Antibody Fv design against L-dopachrome isomerase

The target was L-dopachrome isomerase from Thoracicalcarea, possibly a single domain of the protein.

Target sequence: MPVLEIDTNVPQEKITPEVVQNLTKLLSEMLGLGLEWFPVVFRPNPLMMWGGTSEPCAVCRLTSVNNIDEEANRKHTEKLFNFMKEHLGIPGNRMYILYTSPSADDVGHKGVLISDLRKAK

Starting heavy and light chains, each numbered sequentially: VH: EVQLQQSGAELVKPGASVKLSCTASGFTDTDYAMHWVKQRPEQGLEWIGRIFLDIGITKYDPKFQGKATITADTSSNSAYLQLSSLTSEDTAVYYCSRLAQIEPDDYWGQGTLVTVSA VL: DIQMTQSPSSLSASLGGKVTITCKASQDIWDLLAWYQHKPGKGPRLLIHYAEYLGPGIPSRFSGSGSGRDYSFSISNLEPEDIATYYCLQLTFVPTFGGGTKLEIK

Co-folded model of the target and the binder:
Amino acid sequence: MPVLEIDTNVPQEKITPEVVQNLTKLLSEMLGLGLEWFPVVFRPNPLMMWGGTSEPCAVCRLTSVNNIDEEANRKHTEKLFNFMKEHLGIPGNRMYILYTSPSADDVGHKGVLISDLRKAK
Amino acid sequence: EVQLQQSGAELVKPGASVKLSCTASGFTDTDYAMHWVKQRPEQGLEWIGRIFLDIGITKYDPKFQGKATITADTSSNSAYLQLSSLTSEDTAVYYCSRLAQIEPDDYWGQGTLVTVSA
Amino acid sequence: DIQMTQSPSSLSASLGGKVTITCKASQDIWDLLAWYQHKPGKGPRLLIHYAEYLGPGIPSRFSGSGSGRDYSFSISNLEPEDIATYYCLQLTFVPTFGGGTKLEIK
């Protein structure tokens, strides 16, 4: 039920399997869920600009039914901003993270709603 | 049917090491975590750590850092718990488990008794 | 690291009665909390997952509730088979069991 989407002008070749694996590990630790529950999507976009320049930038979206509120987001922000700077060279003043928390009734998976998956069969 | 089958009981001397196994059968997926749990006589349950079977990523309770090493073999659908520098505090039943998170898919092995005795 | 404080540590109750056990987390765990029954010689049995949802084959006399840091588990209409030790487990962070509650039935 978590989804992390990253739009960035960082070239695809810098988004190595090692970077993706480290990000996946970080997200599992942040959200407390097994890896089977969340996709990570990178969208390299060379046309992306910030402040009229093509220097490294990103827009990130973290969507999750749980683990999204003001207190949690402060912790997520610290960890994700550090990761993006350290591994992809994206400075904090050229990145946004947008947080969204749909209800379990707003997310479908395995042909049913997340709220249905919580019930015993 | 899904099963987690654990290796047999172990009688070991202090200072030695032991390696316990847990083999999964009947699962249709392989991208889950295998957890290890310690149960001491007259004491509670303690989470030791986990490994994601497909990619080998581990996580441990800080209390077991340096004591426990968790590995996996995807070709045999098996996870392993190695315990080093054994003491009497390591005498326990050790369980492997796939723990429920969002879905109520909870599975436990039968447990392996480890006895540390001179 | 997160601490899970389970209360009480032991409990004695009558057949047909009701008991309630609590767990308090040292921080918000976003409802990723399970309740287990453990009997000697058997593996732990999932009763409640995700704070409030019954495990497979678990009768409705077992219930769970709570959010944030504070969680409760109840057994109504107690039966002899309910003699066991009960544990909460949080899964949001480094998984952590509560200290356990030993239930005896008079």

All structures and binding effects described here came from a prediction model, and none was measured in the laboratory.

Round 1. Two changes were made together, heavy Y32R in CDR-H1 and heavy F52Y in CDR-H2. Y32 had only grazed target E36, while F52 lay against target G34 and L35. Computed binding went up, and the variant became the parent sequence. R32 packed against target E36, and Y52 kept the old ring's contacts while adding a hydrogen bond to the backbone of target L35. Light P56 also reached target A120, and light T92 formed a backbone hydrogen bond with target G32. A positive charge beside a glutamate and a hydroxyl beside exposed backbone were both plausible gains, but their effects could not be separated.

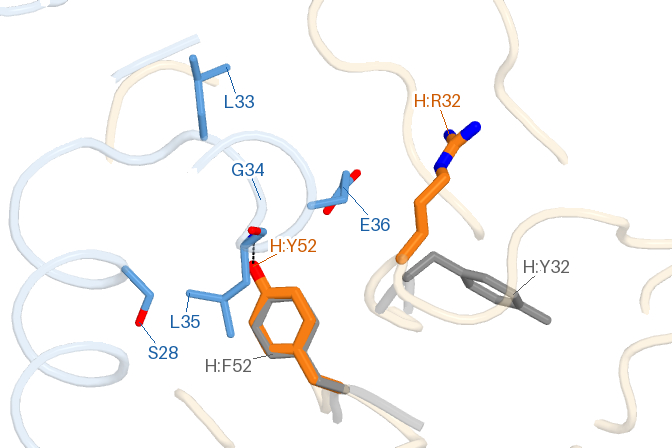
Heavy F52Y and Y32R near target S28, L33, G34, L35 and E36, with old side chains in gray, new ones in orange and target residues in blue. In every panel, a dashed line is a polar contact in that particular model; some don't hold up in repeat predictions, and the text doesn't count them.

Round 2. Heavy Q101R replaced a CDR-H3 glutamine that rested on target L33 and hydrogen-bonded to the backbone of target G34. By the model, the variant was far less likely to bind, and the parent sequence was kept. The antibody could no longer be placed on the target with confidence, so the arginine's contacts were unknown. A neutral amide probably suited this stretch of target loop, where a longer, charged side chain would be hard to accommodate.

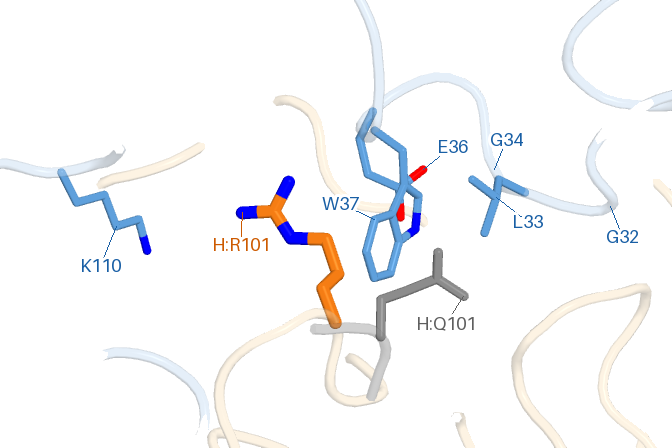
Heavy Q101R with target G32, L33, G34, E36, W37 and K110.

Round 3. The next change was light Y50K in CDR-L2. The tyrosine had hydrogen-bonded to target N66 and R118 and also packed against that arginine. The calculation strongly disfavored the lysine, and it was dropped. No reliable binding arrangement emerged. The likely cost was twofold: lysine offered no flat ring for the arginine to lie on, and it brought a positive charge toward a residue that already carried one.

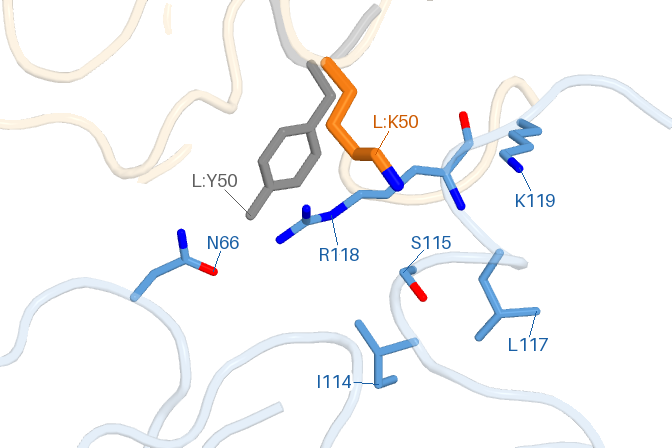
Light Y50K, overlaid on the parent's pose, with target N66, I114, S115, L117, R118 and K119.

Round 4. Light Y53K altered another CDR-L2 tyrosine, this one lying against target R118 and K119. The result was a much poorer predicted binder, so Y53 stayed. The model gave no trustworthy complex in which to inspect the lysine. Aromatic rings pack well along arginine and lysine side chains, and losing that surface probably mattered, perhaps with charge repulsion adding to the damage.

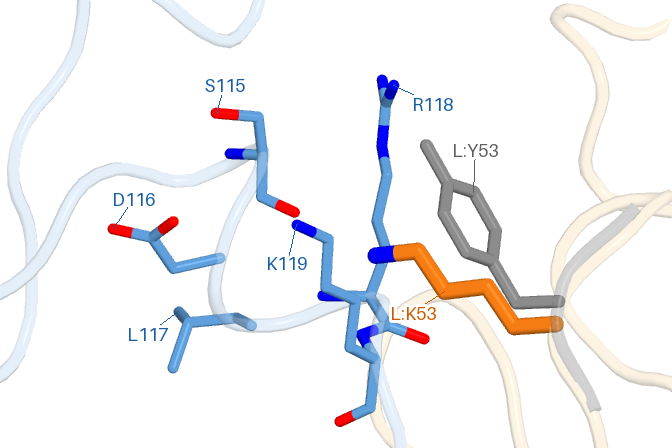
Light Y53K, superimposed on the parent's pose, beside target S115 to K119.

Round 5. In CDR-H1, heavy D31S replaced an aspartate that had been packed against target E36. This variant was predicted to bind better and was carried forward. The serine made only faint contact with the glutamate. Elsewhere, light framework residue H49 packed on target R118 and hydrogen-bonded to its backbone, while light Q27 lost a hydrogen bond to target K75 and light P56 eased away from target A120. The simplest inference was that removing a negative charge from beside target E36 was worth more than the packing given up.

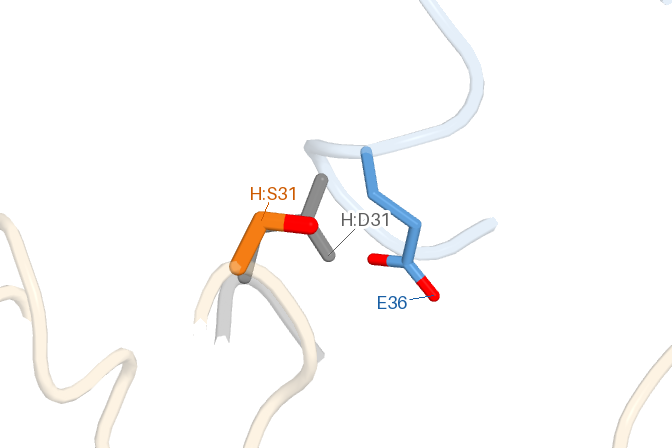
Heavy D31S next to target E36.

Round 6. Heavy I102E was combined with light Y53W. I102, in CDR-H3, had sat against the hydrophobic target residues M1, L33 and W37, and Y53 against target R118 and K119. Computed binding went down sharply, and neither change was retained. E102 still touched target W37 and gained a hydrogen bond to target H109 and a salt bridge with target K110, but it left target M1 and L33. W53 lay on target A120 instead of the basic pair, and heavy Q101 lost a hydrogen bond to the backbone of target G32. The new polar contacts apparently did not make up for what was lost, though this round could not divide the blame.

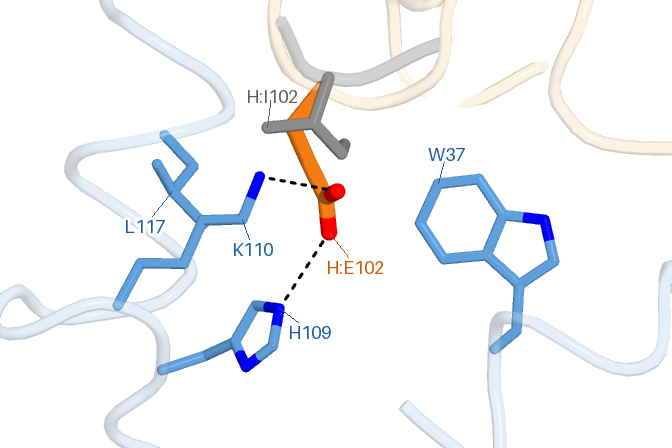
Heavy I102E, with the parent laid onto the variant's pose, near target W37, H109, K110 and L117.

Round 7. Heavy K59Y and heavy I102W were introduced together. K59, in CDR-H2, had only brushed target E29, whereas I102 occupied the patch formed by target M1, L33 and W37. The pair was heavily disfavored by the calculation and was discarded. With no dependable pose, neither ring could be assigned contacts. Tryptophan may have been too bulky for the isoleucine's site, but losing the lysine near target E29 could also have contributed.

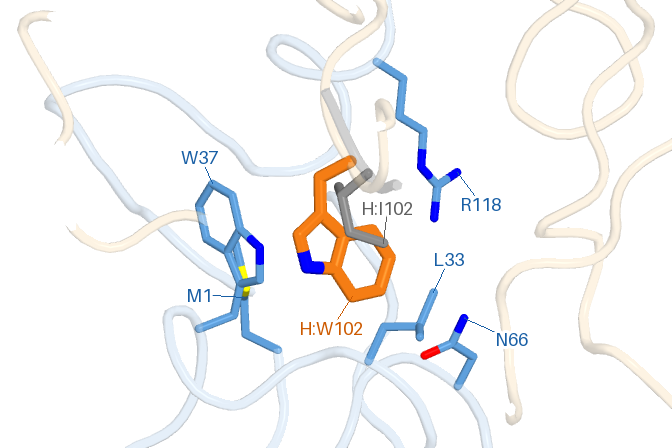
Heavy I102W with target M1, L33, W37, N66 and R118.

Round 8. Light Y53W was tested alone, enlarging the ring that lay against target R118 and K119. The variant was predicted to bind far worse, leaving the parent sequence in place. The model did not settle on a convincing complex. Being aromatic was evidently not enough here, and the size and shape of tyrosine, or its hydroxyl, seemed to matter. This change alone could have accounted for round 6, which left the effect of heavy I102E unresolved.

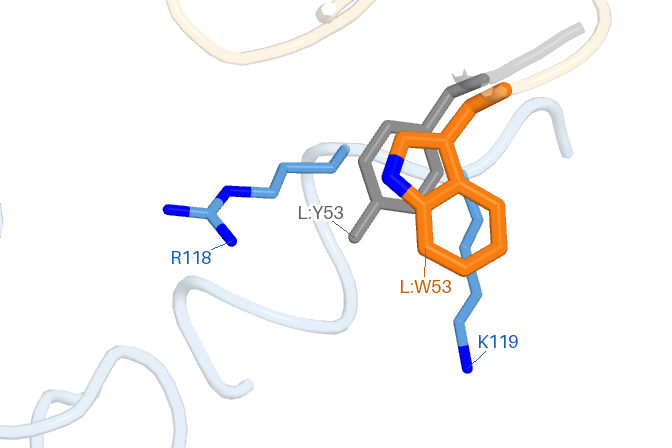
Light Y53W, placed on the parent's pose, with target R118 and K119.

Round 9. Heavy E103W in CDR-H3 was paired with light Y53D. E103 had formed a salt bridge with target K110 and packed on target L117, while Y53 lay along target R118 and K119. Computed binding fell steeply, and both original residues were kept. The pose was too uncertain to give new contacts. Tryptophan could not make the salt bridge, and aspartate, although opposite in charge to the basic target residues, lacked the tyrosine's packing surface. Either loss might have been responsible.

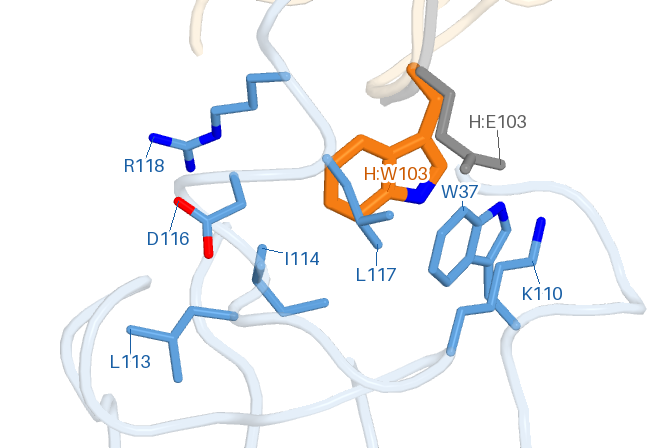
Heavy E103W, overlaid on the parent's pose, among target W37, K110, L113, I114, D116, L117 and R118.

Round 10. Light P95A changed a CDR-L3 proline that had no consistent contact with the target. The variant was a better predicted binder and became the new parent sequence. The alanine also stayed clear of the target, but CDR-L1 sat differently. Light W30 gained packing on target L31 while giving up a hydrogen bond to target N67 and contact with target D69, and light L32 settled against target G32 and L33. The effect was presumably indirect, with the removal of a rigid proline letting nearby loops fit this nonpolar surface more closely.

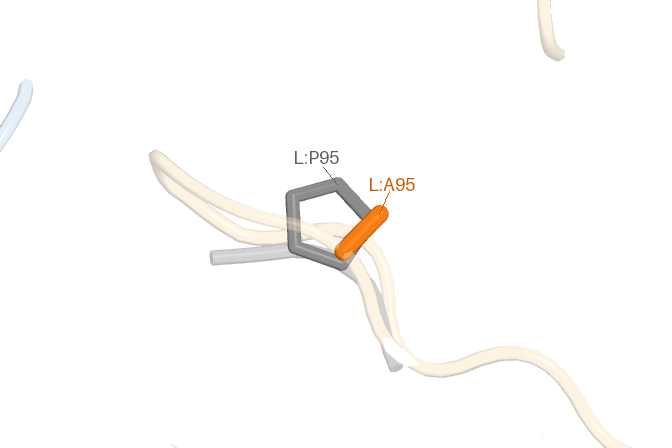
Light P95A, with no target residue near enough to be shown.

Round 11. Heavy Y52L replaced the tyrosine that packed on target L35 and hydrogen-bonded to its backbone. The model rated the variant much less likely to bind, and it was set aside. The antibody shifted on the target, leaving L52 in only marginal contact with target S28. Heavy I55 moved onto target K25 and L35, but heavy Q101 lost its bond to target G34, and light W30 and L32 lost their packing on target L31 and G32, respectively. The tyrosine's ring and hydroxyl had probably helped anchor the whole arrangement.

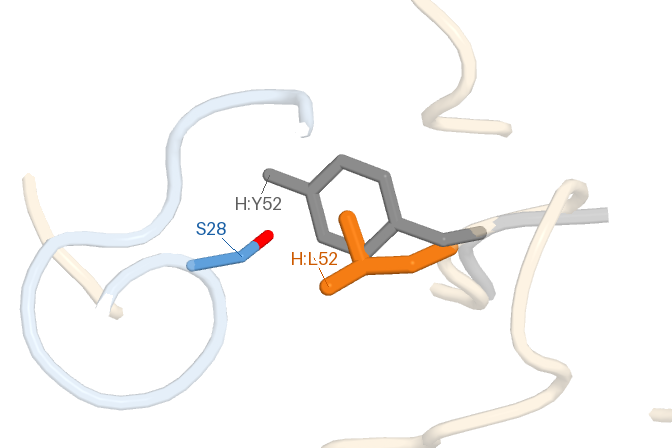
Heavy Y52L near target S28, with the parent superimposed on the variant's pose.

Round 12. Light L54F changed a CDR-L2 leucine that scarcely reached target A120. Computed binding was essentially unchanged, and the leucine was retained. The phenylalanine made the same glancing contact, and a salt bridge appeared between heavy D29 and target K110 without a clear predicted benefit. Position 54 seemed too peripheral for a larger side chain to add useful packing.

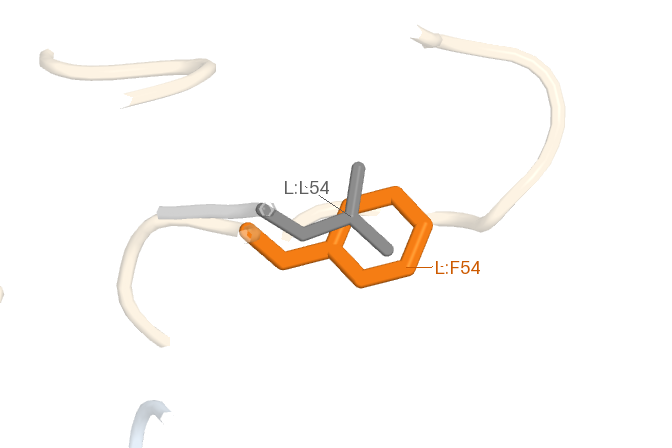
Light L54F, with no target residue close enough to draw.

Round 13. In CDR-L3, light L91P replaced a leucine that lightly touched target G32. The calculation disfavored this change, and it was not kept. The proline had no stable target contact. Light W30 left target L31 and regained its hydrogen bond to target N67, partly reversing the rearrangement of round 10, while heavy E103 packed on target K110. The leucine may have supported the neighboring loops, or the proline may have constrained the backbone unfavorably.

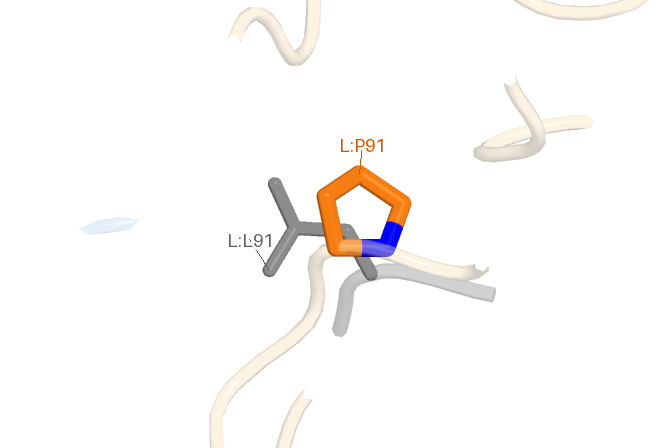
Light L91P, with no target residue within drawing range.

Round 14. Heavy Y52H was made along with light P56V in CDR-L2. Y52 had packed on target L35 and bonded to its backbone, and P56 had rested on target A120. The combination was a poorer predicted binder, so the parent sequence stood. H52 kept the packing but not the hydrogen bond, and V56 only skimmed target A120. Histidine may have been too short to reach the backbone as tyrosine did, although the valine's share of the decline was unknown.

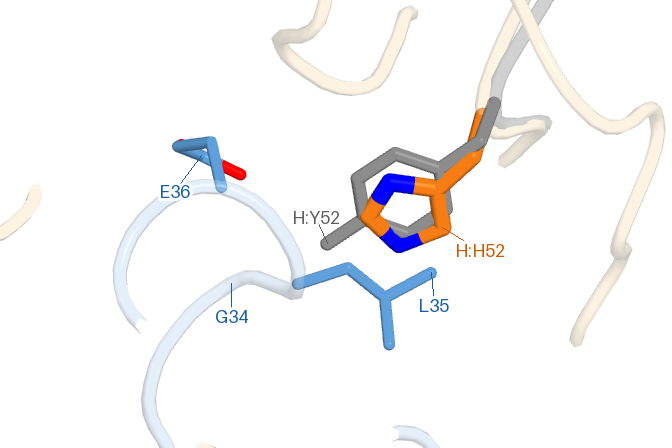
Heavy Y52H with target G34, L35 and E36.

Round 15. Heavy I57T and light P56T each introduced a threonine. I57, in CDR-H2, had been in slight contact with target L35, and P56 lay against target A120. Computed binding went up, and both changes entered the parent sequence. T57 packed on target K25, while T56 hardly touched target A120. Light W30 gained contact with target G32, but heavy R32 no longer packed on target E36 and light Y50 lost its hydrogen bond to target R118. A small polar residue may have suited the surroundings of target K25, yet the contacts did not clearly explain the gain, and neither change was tested alone.

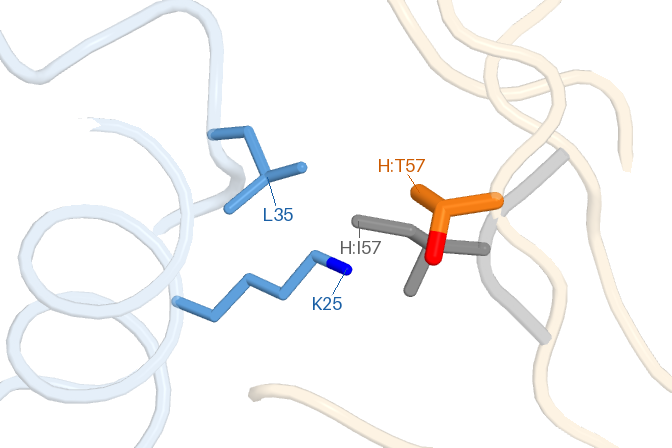
Heavy I57T near target K25 and L35.

Round 16. Heavy Y52I replaced a tyrosine that now packed on target G34 and L35 and hydrogen-bonded to both target E36 and the backbone of target L35. The variant was predicted to bind much worse and was rejected. I52 retained only the packing on target L35. Heavy R32 returned to target E36 and heavy I55 reached target K25, but heavy D29 came close to the like-charged target E36, and light W30 left target G32. As with leucine, a purely hydrophobic side chain apparently could not replace a ring tipped with a hydroxyl.

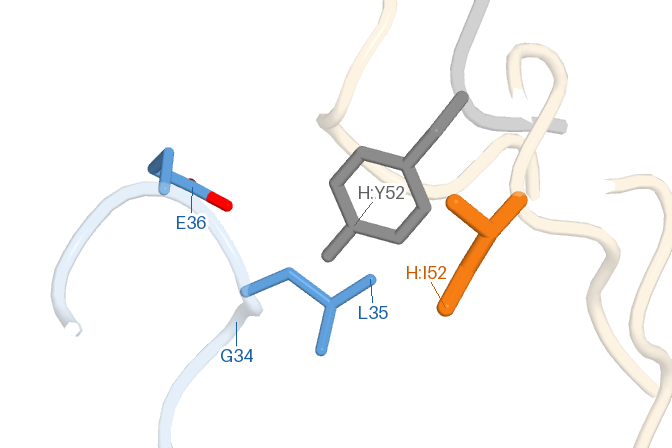
Heavy Y52I with target G34, L35 and E36.

The best design was the parent sequence from round 15, carrying heavy D31S, Y32R, F52Y and I57T with light P56T and P95A. It was a far better predicted binder than the starting antibody, and its interface was modelled with confidence.

Final sequences: VH: EVQLQQSGAELVKPGASVKLSCTASGFTDTSRAMHWVKQRPEQGLEWIGRIYLDIGTTKYDPKFQGKATITADTSSNSAYLQLSSLTSEDTAVYYCSRLAQIEPDDYWGQGTLVTVSA VL: DIQMTQSPSSLSASLGGKVTITCKASQDIWDLLAWYQHKPGKGPRLLIHYAEYLGTGIPSRFSGSGSGRDYSFSISNLEPEDIATYYCLQLTFVATFGGGTKLEIK

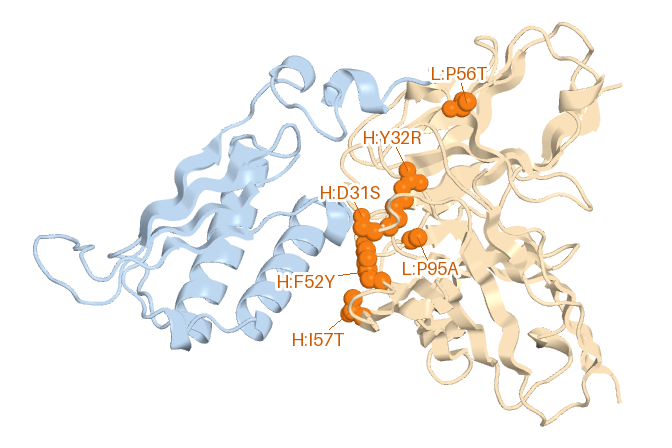
The whole final complex, with the target in pale blue, the antibody in pale orange and side chains that differ from the start as orange spheres.

Overall, the predictions favored a binder that gripped the target segment from L31 to W37 with both packing and backbone hydrogen bonds. That meant tyrosine at heavy 52 against target G34, L35 and E36, and a neutral glutamine at heavy 101 bonding to the backbone of target G32 and G34. Light W30 and L32 covered target L31 to L33, apparently helped by alanine at light 95, and light F93 lay on target S28 and E29. Isoleucine at heavy 102 met target M1 and W37, and glutamate at heavy 103 paired with target K110, although neither was changed in isolation. Around target R118 and K119, the model preferred tyrosines at light 50 and 53, supported by light H49. Beside target E36, it preferred a small neutral residue at heavy 31 to an acidic one.

The calculation disfavored aliphatic residues at heavy 52, arginine at heavy 101, lysine at light 50 or 53, tryptophan at light 53 and proline at light 91. Its preferred design kept the central hydrogen bonds and tyrosine packing intact, with most of the retained changes lying around the edges of the interface.